Interviewer: The surface this antibody Fv covers is a mostly helical face of a putative addiction module antidote protein from Paracoccus.

The target sequence is: MTIDTTPSAAAKCLGDPEAHAVLLRDALQTGDAGFIAQTLGEIVRARGVSQVARDAGLSREALYRVLSATGNPKLSTLLGVTKALNIRLEASAIPPE

The starting binder is: VH: EVQLVQSGGDLVQPGGSLRLSCAVSGFNFSHSRMTWVRQAPGRGLEWVSLILTPRVIVYADSVKGRFTISRDNSKNTLYLQMNSLRVEDTAVYYCARVGPSISEGGGLHYWGQGTLVTVSS VL: DIQMTQSPSALSASVGDRVTITCQASQDIDGSLNWYQQKPGKAPKLLIYDASNLQTGVPSRFSGGGSGTDFTFTISSLQPEDIATYYCHQNLGFIHTFGQGTKVELK

Computed backbone of the complex, before any changes:
Amino acid sequence: MTIDTTPSAAAKCLGDPEAHAVLLRDALQTGDAGFIAQTLGEIVRARGVSQVARDAGLSREALYRVLSATGNPKLSTLLGVTKALNIRLEASAIPPE
Amino acid sequence: EVQLVQSGGDLVQPGGSLRLSCAVSGFNFSHSRMTWVRQAPGRGLEWVSLILTPRVIVYADSVKGRFTISRDNSKNTLYLQMNSLRVEDTAVYYCARVGPSISEGGGLHYWGQGTLVTVSS
Amino acid sequence: DIQMTQSPSALSASVGDRVTITCQASQDIDGSLNWYQQKPGKAPKLLIYDASNLQTGVPSRFSGGGSGTDFTFTISSLQPEDIATYYCHQNLGFIHTFGQGTKVELK
Repeated sequence: MTIDTTPSAAAKCLGDPEAHAVLLRDALQTGDAGFIAQTLGEIVRARGVSQVARDAGLSREALYRVLSATGNPKLSTLLGVTKALNIRLEASAIPPE
Repeated sequence: EVQLVQSGGDLVQPGGSLRLSCAVSGFNFSHSRMTWVRQAPGRGLEWVSLILTPRVIVYADSVKGRFTISRDNSKNTLYLQMNSLRVEDTAVYYCARVGPSISEGGGLHYWGQGTLVTVSS
Repeated sequence: DIQMTQSPSALSASVGDRVTITCQASQDIDGSLNWYQQKPGKAPKLLIYDASNLQTGVPSRFSGGGSGTDFTFTISSLQPEDIATYYCHQNLGFIHTFGQGTKVELK
């Protein structure tokens, strides 16, 4: 799926929520905690760090720290941030080879 | 040492096609967000496209439907396929890496050397 | 798309002068604004990221400030090697926009 720059300007400026979910899903599939934290940080920046921090109940400083490329956010932080982003996490089975 | 080595620039006629390449070393390419920026002669910088993953790609309105950004992580190479080229696409094209985290900033830290694309009758 | 209006388009200043360049975004971009220096025939070089953070290896005479829609870039004491074109760049969200540039010349 490719996200086009078609003229829903407000959605494109803030980032398409569907694009954010796809981006996070792709990062989660890697199993790399640092890459997942980095990716979540990119989505937070796209939505506005101050607003997401407020909605997640975190300071801007805490958010910058835990979502760095070397960060390892607690599960509660991941869930709080994804909720603030209106992203639902789901699980699915990995098909056998 | 970080290197972004570009190739594929040429002189083409309007309506033609060209593929630009950007070979990368010195950082984790598969985790990196990559962009193309162009600069027409004597003009300012213009963002062209961003690839975050093969499924999350964004284009400037000026190139939508004509340009395709892609990457091959096994070759550490970023591509820009340019179709239906116009005279106004004449520019030096740069590849660049977007900063990887909110703590490192979203600036373009590393740039290729640029490659000239000339579209002329 | 977010439009970036950069001022002035050109300026002349003497060695040692304080130089200020401004950039205005058409909507609130928080602090997602970066500044670049470009010399003829060269790729741009990142100087300031996220409005006010100095990139590693960049001299301390360069600084940036602002948030929301109004941003400034300052060279506290212009040096001969600072003659270049300077660009602001916003990257809130996944669409990037550059200002039109400011050419800085010696008087």

How should I read the substitutions?

Designer: The structures and every shift in binding come from computation, with no measurement to confirm them. Binder residues carry HC or LC, for heavy or light chain, and all others belong to the target. Numbering is sequential along each chain. Each step is compared with the parent, the best design so far.

Interviewer: Do HC tyrosine 59 to aspartate, HC serine 101 to threonine, LC asparagine 91 to threonine and LC glycine 93 to asparagine leave binding unchanged?

Designer: Yes, predicted binding is about the same, so the parent stays. LC Asn93 forms a backbone hydrogen bond with Ala46, but the other new residues hardly reach the target.

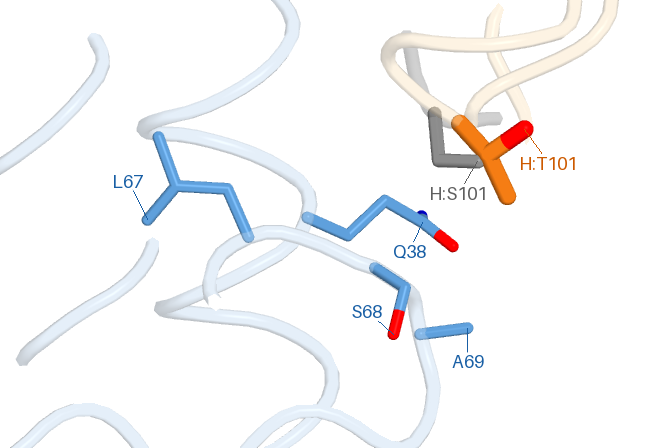
HC serine 101 (gray) to threonine (orange), with target Gln38 and Ala69 in blue. The close-ups each come from a single predicted structure, whose polar contacts are dashed; the discussion ignores those that don't recur across predictions.

Interviewer: Suppose I order HC leucine 52 to isoleucine, HC arginine 55 to tyrosine, HC tyrosine 59 to phenylalanine and HC serine 103 to alanine. Better or worse?

Designer: Far worse, by prediction. No reliable pose emerges, so I can only suspect the loss of HC Arg55's salt bridge with Asp26.

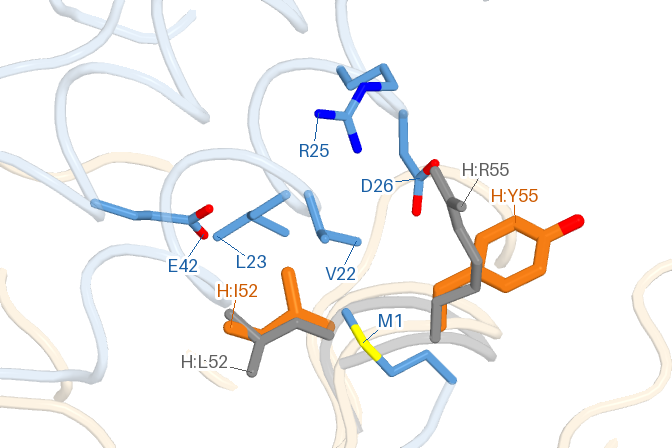
HC arginine 55 to tyrosine and leucine 52 to isoleucine, laid onto the parent's pose near target Leu23 and Asp26.

Interviewer: Do HC histidine 31 to methionine, HC arginine 33 to phenylalanine and HC proline 100 to serine make it stickier?

Designer: No, it is modelled as about equally sticky, and the parent stays. HC Met31 still lies against Asp32 and Phe35. HC Phe33 loses arginine's bonds to Thr39 and Glu42 but rests on both, which may compensate.

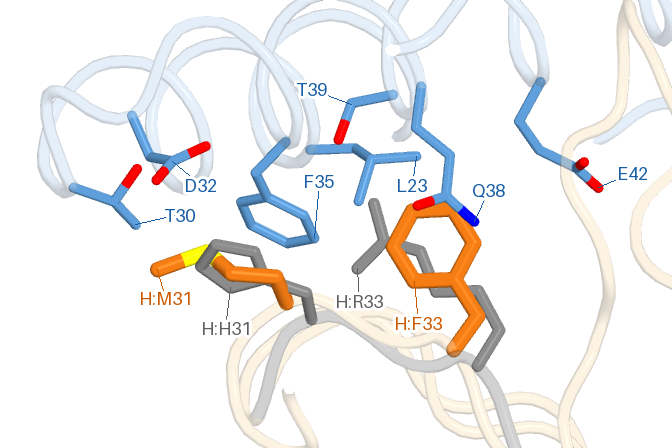
HC arginine 33 to phenylalanine and histidine 31 to methionine, near target Phe35 and Glu42.

Interviewer: Is binding unchanged by HC leucine 52 to glutamine, HC isoleucine 102 to valine, HC glycine 106 to proline and LC leucine 92 to asparagine?

Designer: No, predicted binding falls sharply, with no dependable structure to explain it. Polar or smaller replacements may weaken the parent's hydrophobic contacts with Leu23, Ala46 and Leu67.

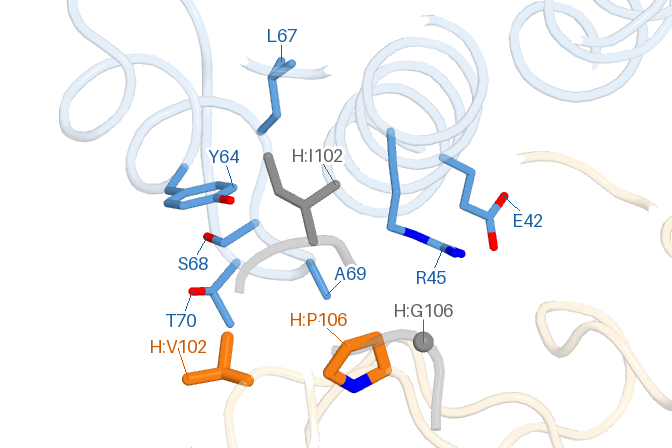
HC isoleucine 102 to valine and glycine 106 to proline, laid onto the parent's pose near target Arg45 and Tyr64.

Interviewer: Would ordering HC threonine 53 to arginine, HC arginine 55 to aspartate, HC glycine 106 to glutamate and LC phenylalanine 94 to serine get me better or worse binding?

Designer: Worse; computed binding drops. The binder shifts, with HC Arg53 pairing with Glu42 and HC Glu106 with Arg45. These salt bridges apparently cannot repay the lost bonds to Asp26 and packing against Leu23.

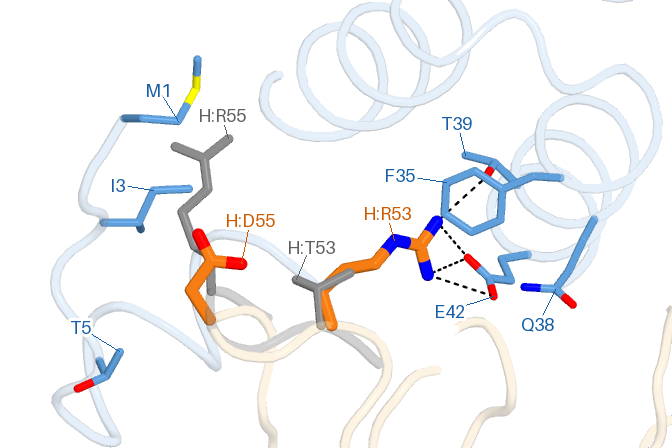
HC threonine 53 to arginine and arginine 55 to aspartate near target Thr39 and Glu42, with the parent overlaid on the new pose.

Interviewer: Is it stickier with HC leucine 52 to isoleucine, HC arginine 55 to asparagine, HC isoleucine 57 to phenylalanine and HC proline 100 to leucine?

Designer: No, far less sticky in the prediction. HC Ile52 still meets Leu23, but neutral HC Asn55 cannot keep the Asp26 salt bridge, a plausible contributor. Contacts with Phe35 and Ala46 also go.

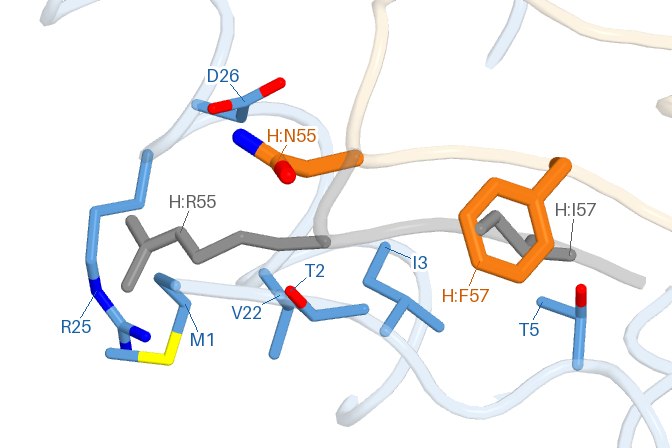
HC arginine 55 to asparagine and isoleucine 57 to phenylalanine, near target Thr5 and Asp26.

Interviewer: Do HC isoleucine 102 to arginine and LC phenylalanine 94 to threonine leave binding unchanged?

Designer: No, expected binding plunges, and the pose is uncertain. In the parent, HC Ile102 sits on Gly41, Tyr64 and Leu67, a patch probably unsuited to charge, while LC Phe94 covers His20 and Leu23.

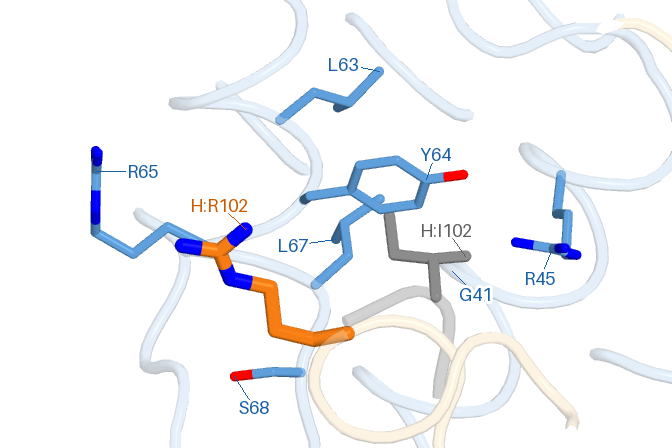
HC isoleucine 102 to arginine, near target Tyr64 and Leu67.

Interviewer: I'm considering HC tyrosine 59 to aspartate with HC isoleucine 102 to leucine. Better or worse?

Designer: Better; predicted binding improves, and this becomes the parent. HC Leu102 covers the same patch, while a shift brings HC Pro100 onto Ala69 and moves LC Phe94 from His20 to Glu42. HC Asp59 makes no lasting contact, so leucine's shape may be responsible, though it isn't tested alone.

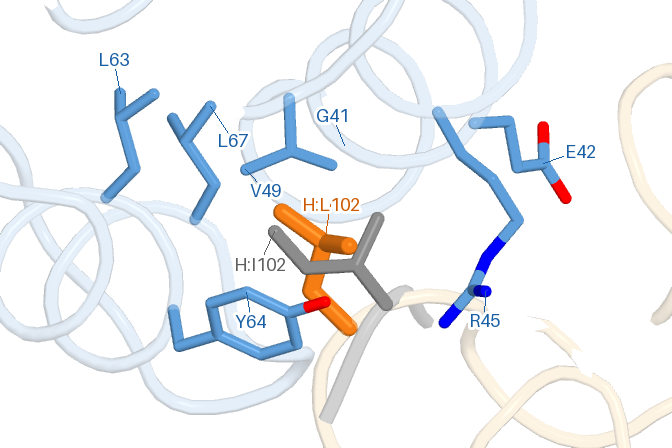
HC isoleucine 102 to leucine, near target Gly41, Tyr64 and Leu67.

Interviewer: Do HC leucine 52 to isoleucine, HC serine 101 to glycine, HC leucine 102 to arginine and LC isoleucine 95 to valine make it stickier?

Designer: No, it is modelled as far less sticky. HC Arg102 leaves the hydrophobic patch for Thr70, and HC Gly101 loses serine's contacts with Glu42 and Arg45.

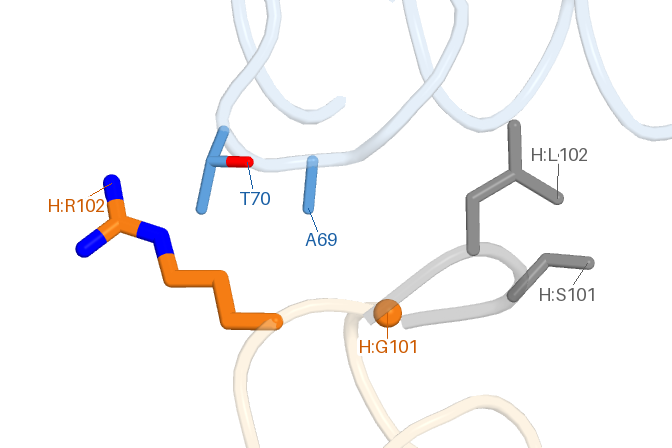
HC leucine 102 to arginine and serine 101 to glycine near target Ala69 and Thr70, with the parent overlaid on the new pose.

Interviewer: Does binding stay level with HC serine 103 to tryptophan and LC serine 32 to lysine?

Designer: No, predicted binding goes down. HC Trp103 reaches Tyr64, but LC Lys32 replaces a hydrogen bond to Arg45 with a nearby positive charge that probably repels it.

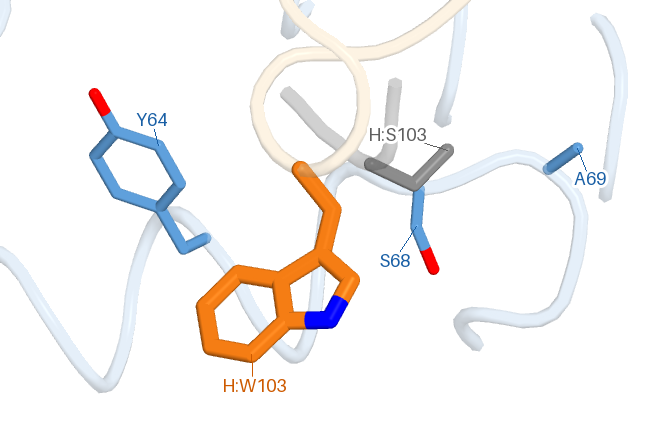
HC serine 103 to tryptophan, near target Tyr64.

Interviewer: If I order HC leucine 102 to glycine with LC leucine 92 to asparagine, is that better or worse?

Designer: Worse, as computed. Without a side chain, HC Gly102 lets go of Gly41, Tyr64 and Leu67. LC residue 92 only grazes the target either way, so that lost packing is the likelier cause.

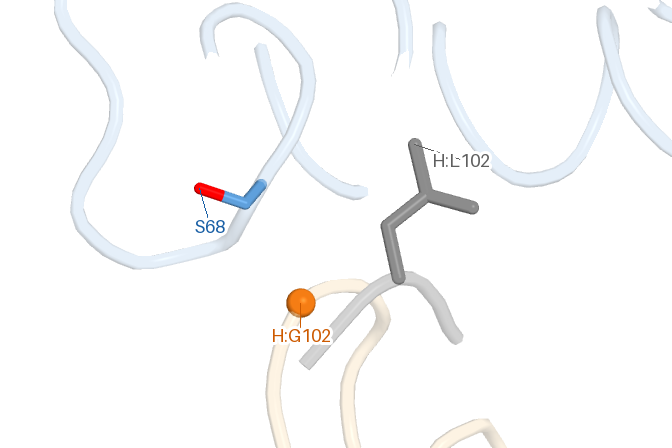
HC leucine 102 to glycine near target Ser68, with the parent overlaid on the new pose.

Interviewer: Do HC histidine 31 to lysine, HC threonine 53 to serine, HC serine 101 to tryptophan and LC serine 32 to isoleucine make it stickier?

Designer: Yes, it is predicted to be stickier and becomes the parent. HC Lys31 adds a salt bridge with Asp32, and HC Ser53 keeps the hydrogen bond to Asp26. The broad ring of HC Trp101 spreads over Gly41, Glu42, Arg45, Tyr64 and Leu67, while LC Ile32 leans on Arg45. The credit can't be divided.

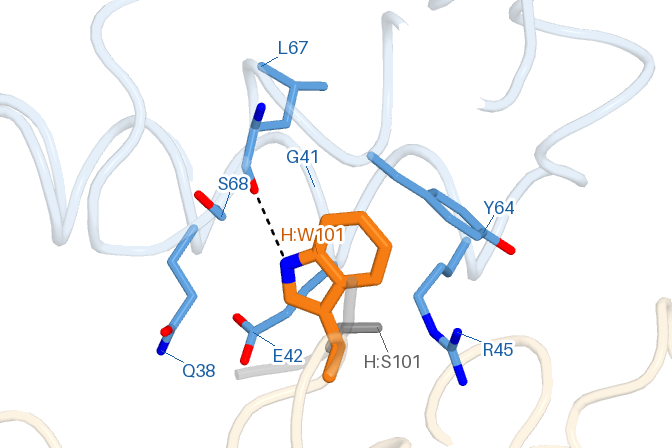
HC serine 101 to tryptophan, near target Gly41, Tyr64 and Leu67.

Interviewer: Is binding unchanged by HC arginine 55 to tyrosine, HC leucine 102 to phenylalanine, LC aspartate 50 to threonine and LC leucine 92 to arginine?

Designer: No, modelled binding drops steeply. This step removes salt bridges from HC Arg55 to Asp26 and from LC Asp50 to Arg45, and HC Trp101 loses Leu67.

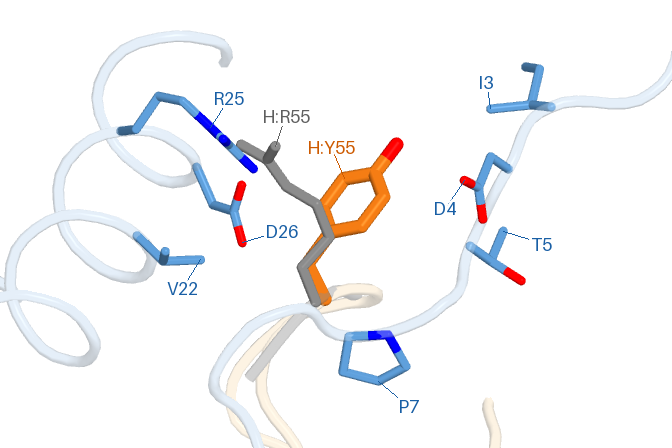
HC arginine 55 to tyrosine, near target Thr5 and Asp26.

Interviewer: I'm weighing HC glycine 99 to asparagine, HC glycine 107 to alanine and HC leucine 108 to isoleucine. Better or worse?

Designer: Better in the prediction, so all are carried forward. Their own contacts don't explain it, since only HC Asn99 even brushes the target, at Arg45. Replacing glycines may steady the loop. As the pose shifts, HC Pro100 regains Gln38, and HC Trp101 trades Gly41 and Glu42 for Ala37.

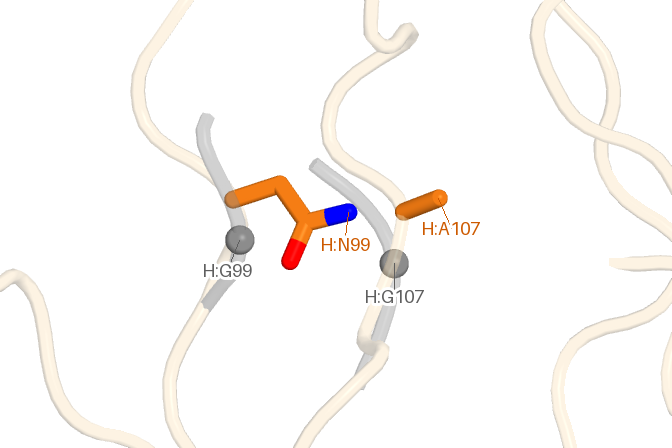
HC glycine 99 to asparagine and glycine 107 to alanine, with no target residue close enough to draw.

Interviewer: Is it stickier with HC lysine 31 to leucine, HC valine 56 to phenylalanine and LC aspartate 30 to glutamine?

Designer: No, it is expected to be less sticky. HC Leu31 cannot pair with Asp32's charge, and LC Gln30 gives up the Arg60 salt bridge and hydrogen bonds to Val49 and Ser50. New packing by HC Phe56 on Cys13 and Ala19 seems too little compensation.

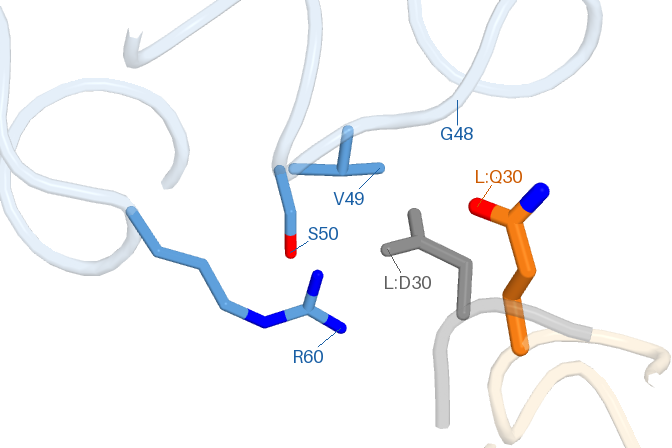
LC aspartate 30 to glutamine, near target Val49, Ser50 and Arg60.

Interviewer: Do HC serine 103 to threonine and HC glycine 106 to lysine leave binding unchanged?

Designer: No, computed binding is far weaker. HC Thr103 loses Tyr64, and HC Lys106 settles against Glu42 as HC Arg33 stops packing there. Contacts with Ala37 and Gln38 also go, suggesting that added bulk displaces the loop.

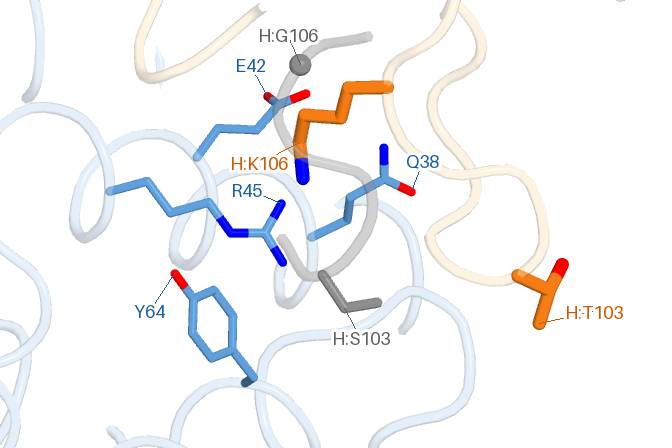
HC glycine 106 to lysine and serine 103 to threonine, near target Glu42 and Tyr64.

Interviewer: Would HC valine 58 to proline, HC glycine 105 to lysine, LC leucine 92 to threonine and LC phenylalanine 94 to isoleucine be a better or worse order?

Designer: Far worse for predicted binding. The LC Phe94 ring that lies against Glu42 and Ala46 is gone, but without a trustworthy pose the cause stays open.

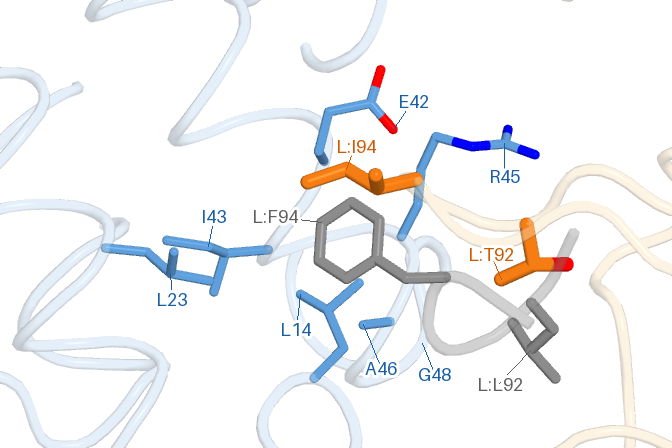
LC phenylalanine 94 to isoleucine and leucine 92 to threonine, near target Glu42 and Ala46.

Interviewer: Do HC leucine 102 to phenylalanine and LC glycine 93 to alanine make it stickier?

Designer: No, far less sticky, as modelled. HC Phe102 keeps most of leucine's partners, but neighboring HC Trp101 slips off Ala37 and Gln38, and LC Ala93 loses the backbone hydrogen bond with Ala46. Either enlargement could spoil the fit.

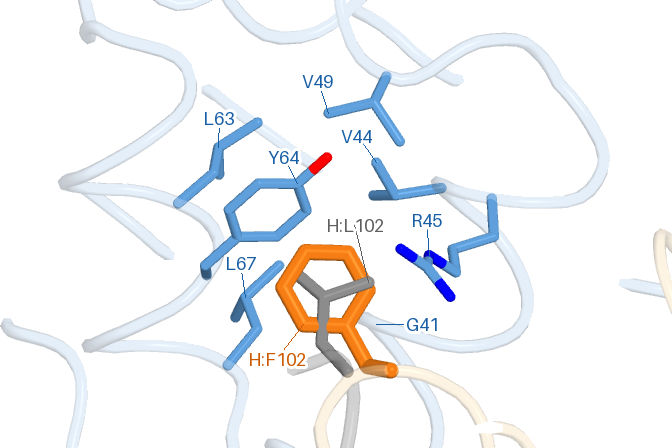
HC leucine 102 to phenylalanine, near target Val44, Leu63 and Tyr64.

Interviewer: Which design comes out best overall?

Designer: The current parent, predicted to bind far better than the start. It carries HC Lys31, HC Ser53, HC Asp59, HC Asn99, HC Trp101, HC Leu102, HC Ala107, HC Ile108 and LC Ile32.

Its sequence is: VH: EVQLVQSGGDLVQPGGSLRLSCAVSGFNFSKSRMTWVRQAPGRGLEWVSLILSPRVIVDADSVKGRFTISRDNSKNTLYLQMNSLRVEDTAVYYCARVNPWLSEGGAIHYWGQGTLVTVSS VL: DIQMTQSPSALSASVGDRVTITCQASQDIDGILNWYQQKPGKAPKLLIYDASNLQTGVPSRFSGGGSGTDFTFTISSLQPEDIATYYCHQNLGFIHTFGQGTKVELK

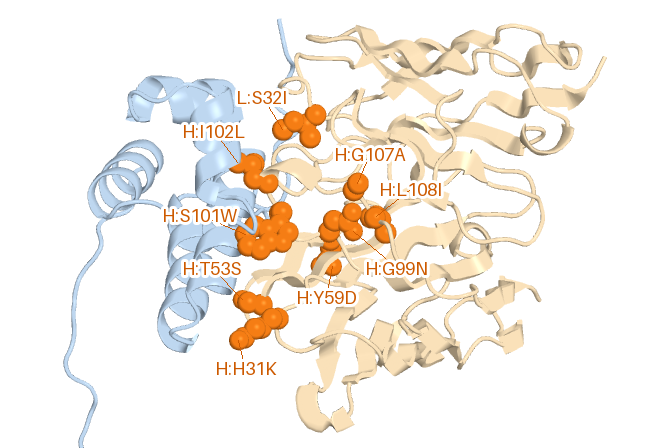
The final complex, with the target pale blue, the binder pale orange and changed side chains as orange spheres.

Interviewer: So what does this target want from a binder?

Designer: The predictions favor a hydrophobic center, with HC Leu102 against Gly41, Val44, Leu63, Tyr64 and Leu67, and the large ring of HC Trp101 alongside on Ala37 and Gln38. HC Leu52 and HC Val56 supply aliphatic cover for Leu23, and aromatic LC Phe94 covers Glu42 and Ala46.

Around that, they favor complementary charges: HC Lys31 with Asp32, HC Arg33 with Glu42, and LC Asp30 with Arg60, although a variant with HC Phe33 holds level. A small hydroxyl at HC 53 suits Asp26, and LC Gly93 bonds to Ala46's backbone. HC Arg55 looks worth keeping too, since every variant replacing it loses ground, though it is not among the final design's main contacts.

They disfavor arginine, glycine or phenylalanine at HC 102, positive charge beside Arg45, and extra bulk at HC 103 or HC 106. Because substitutions always come in groups here, each of these preferences remains an inference.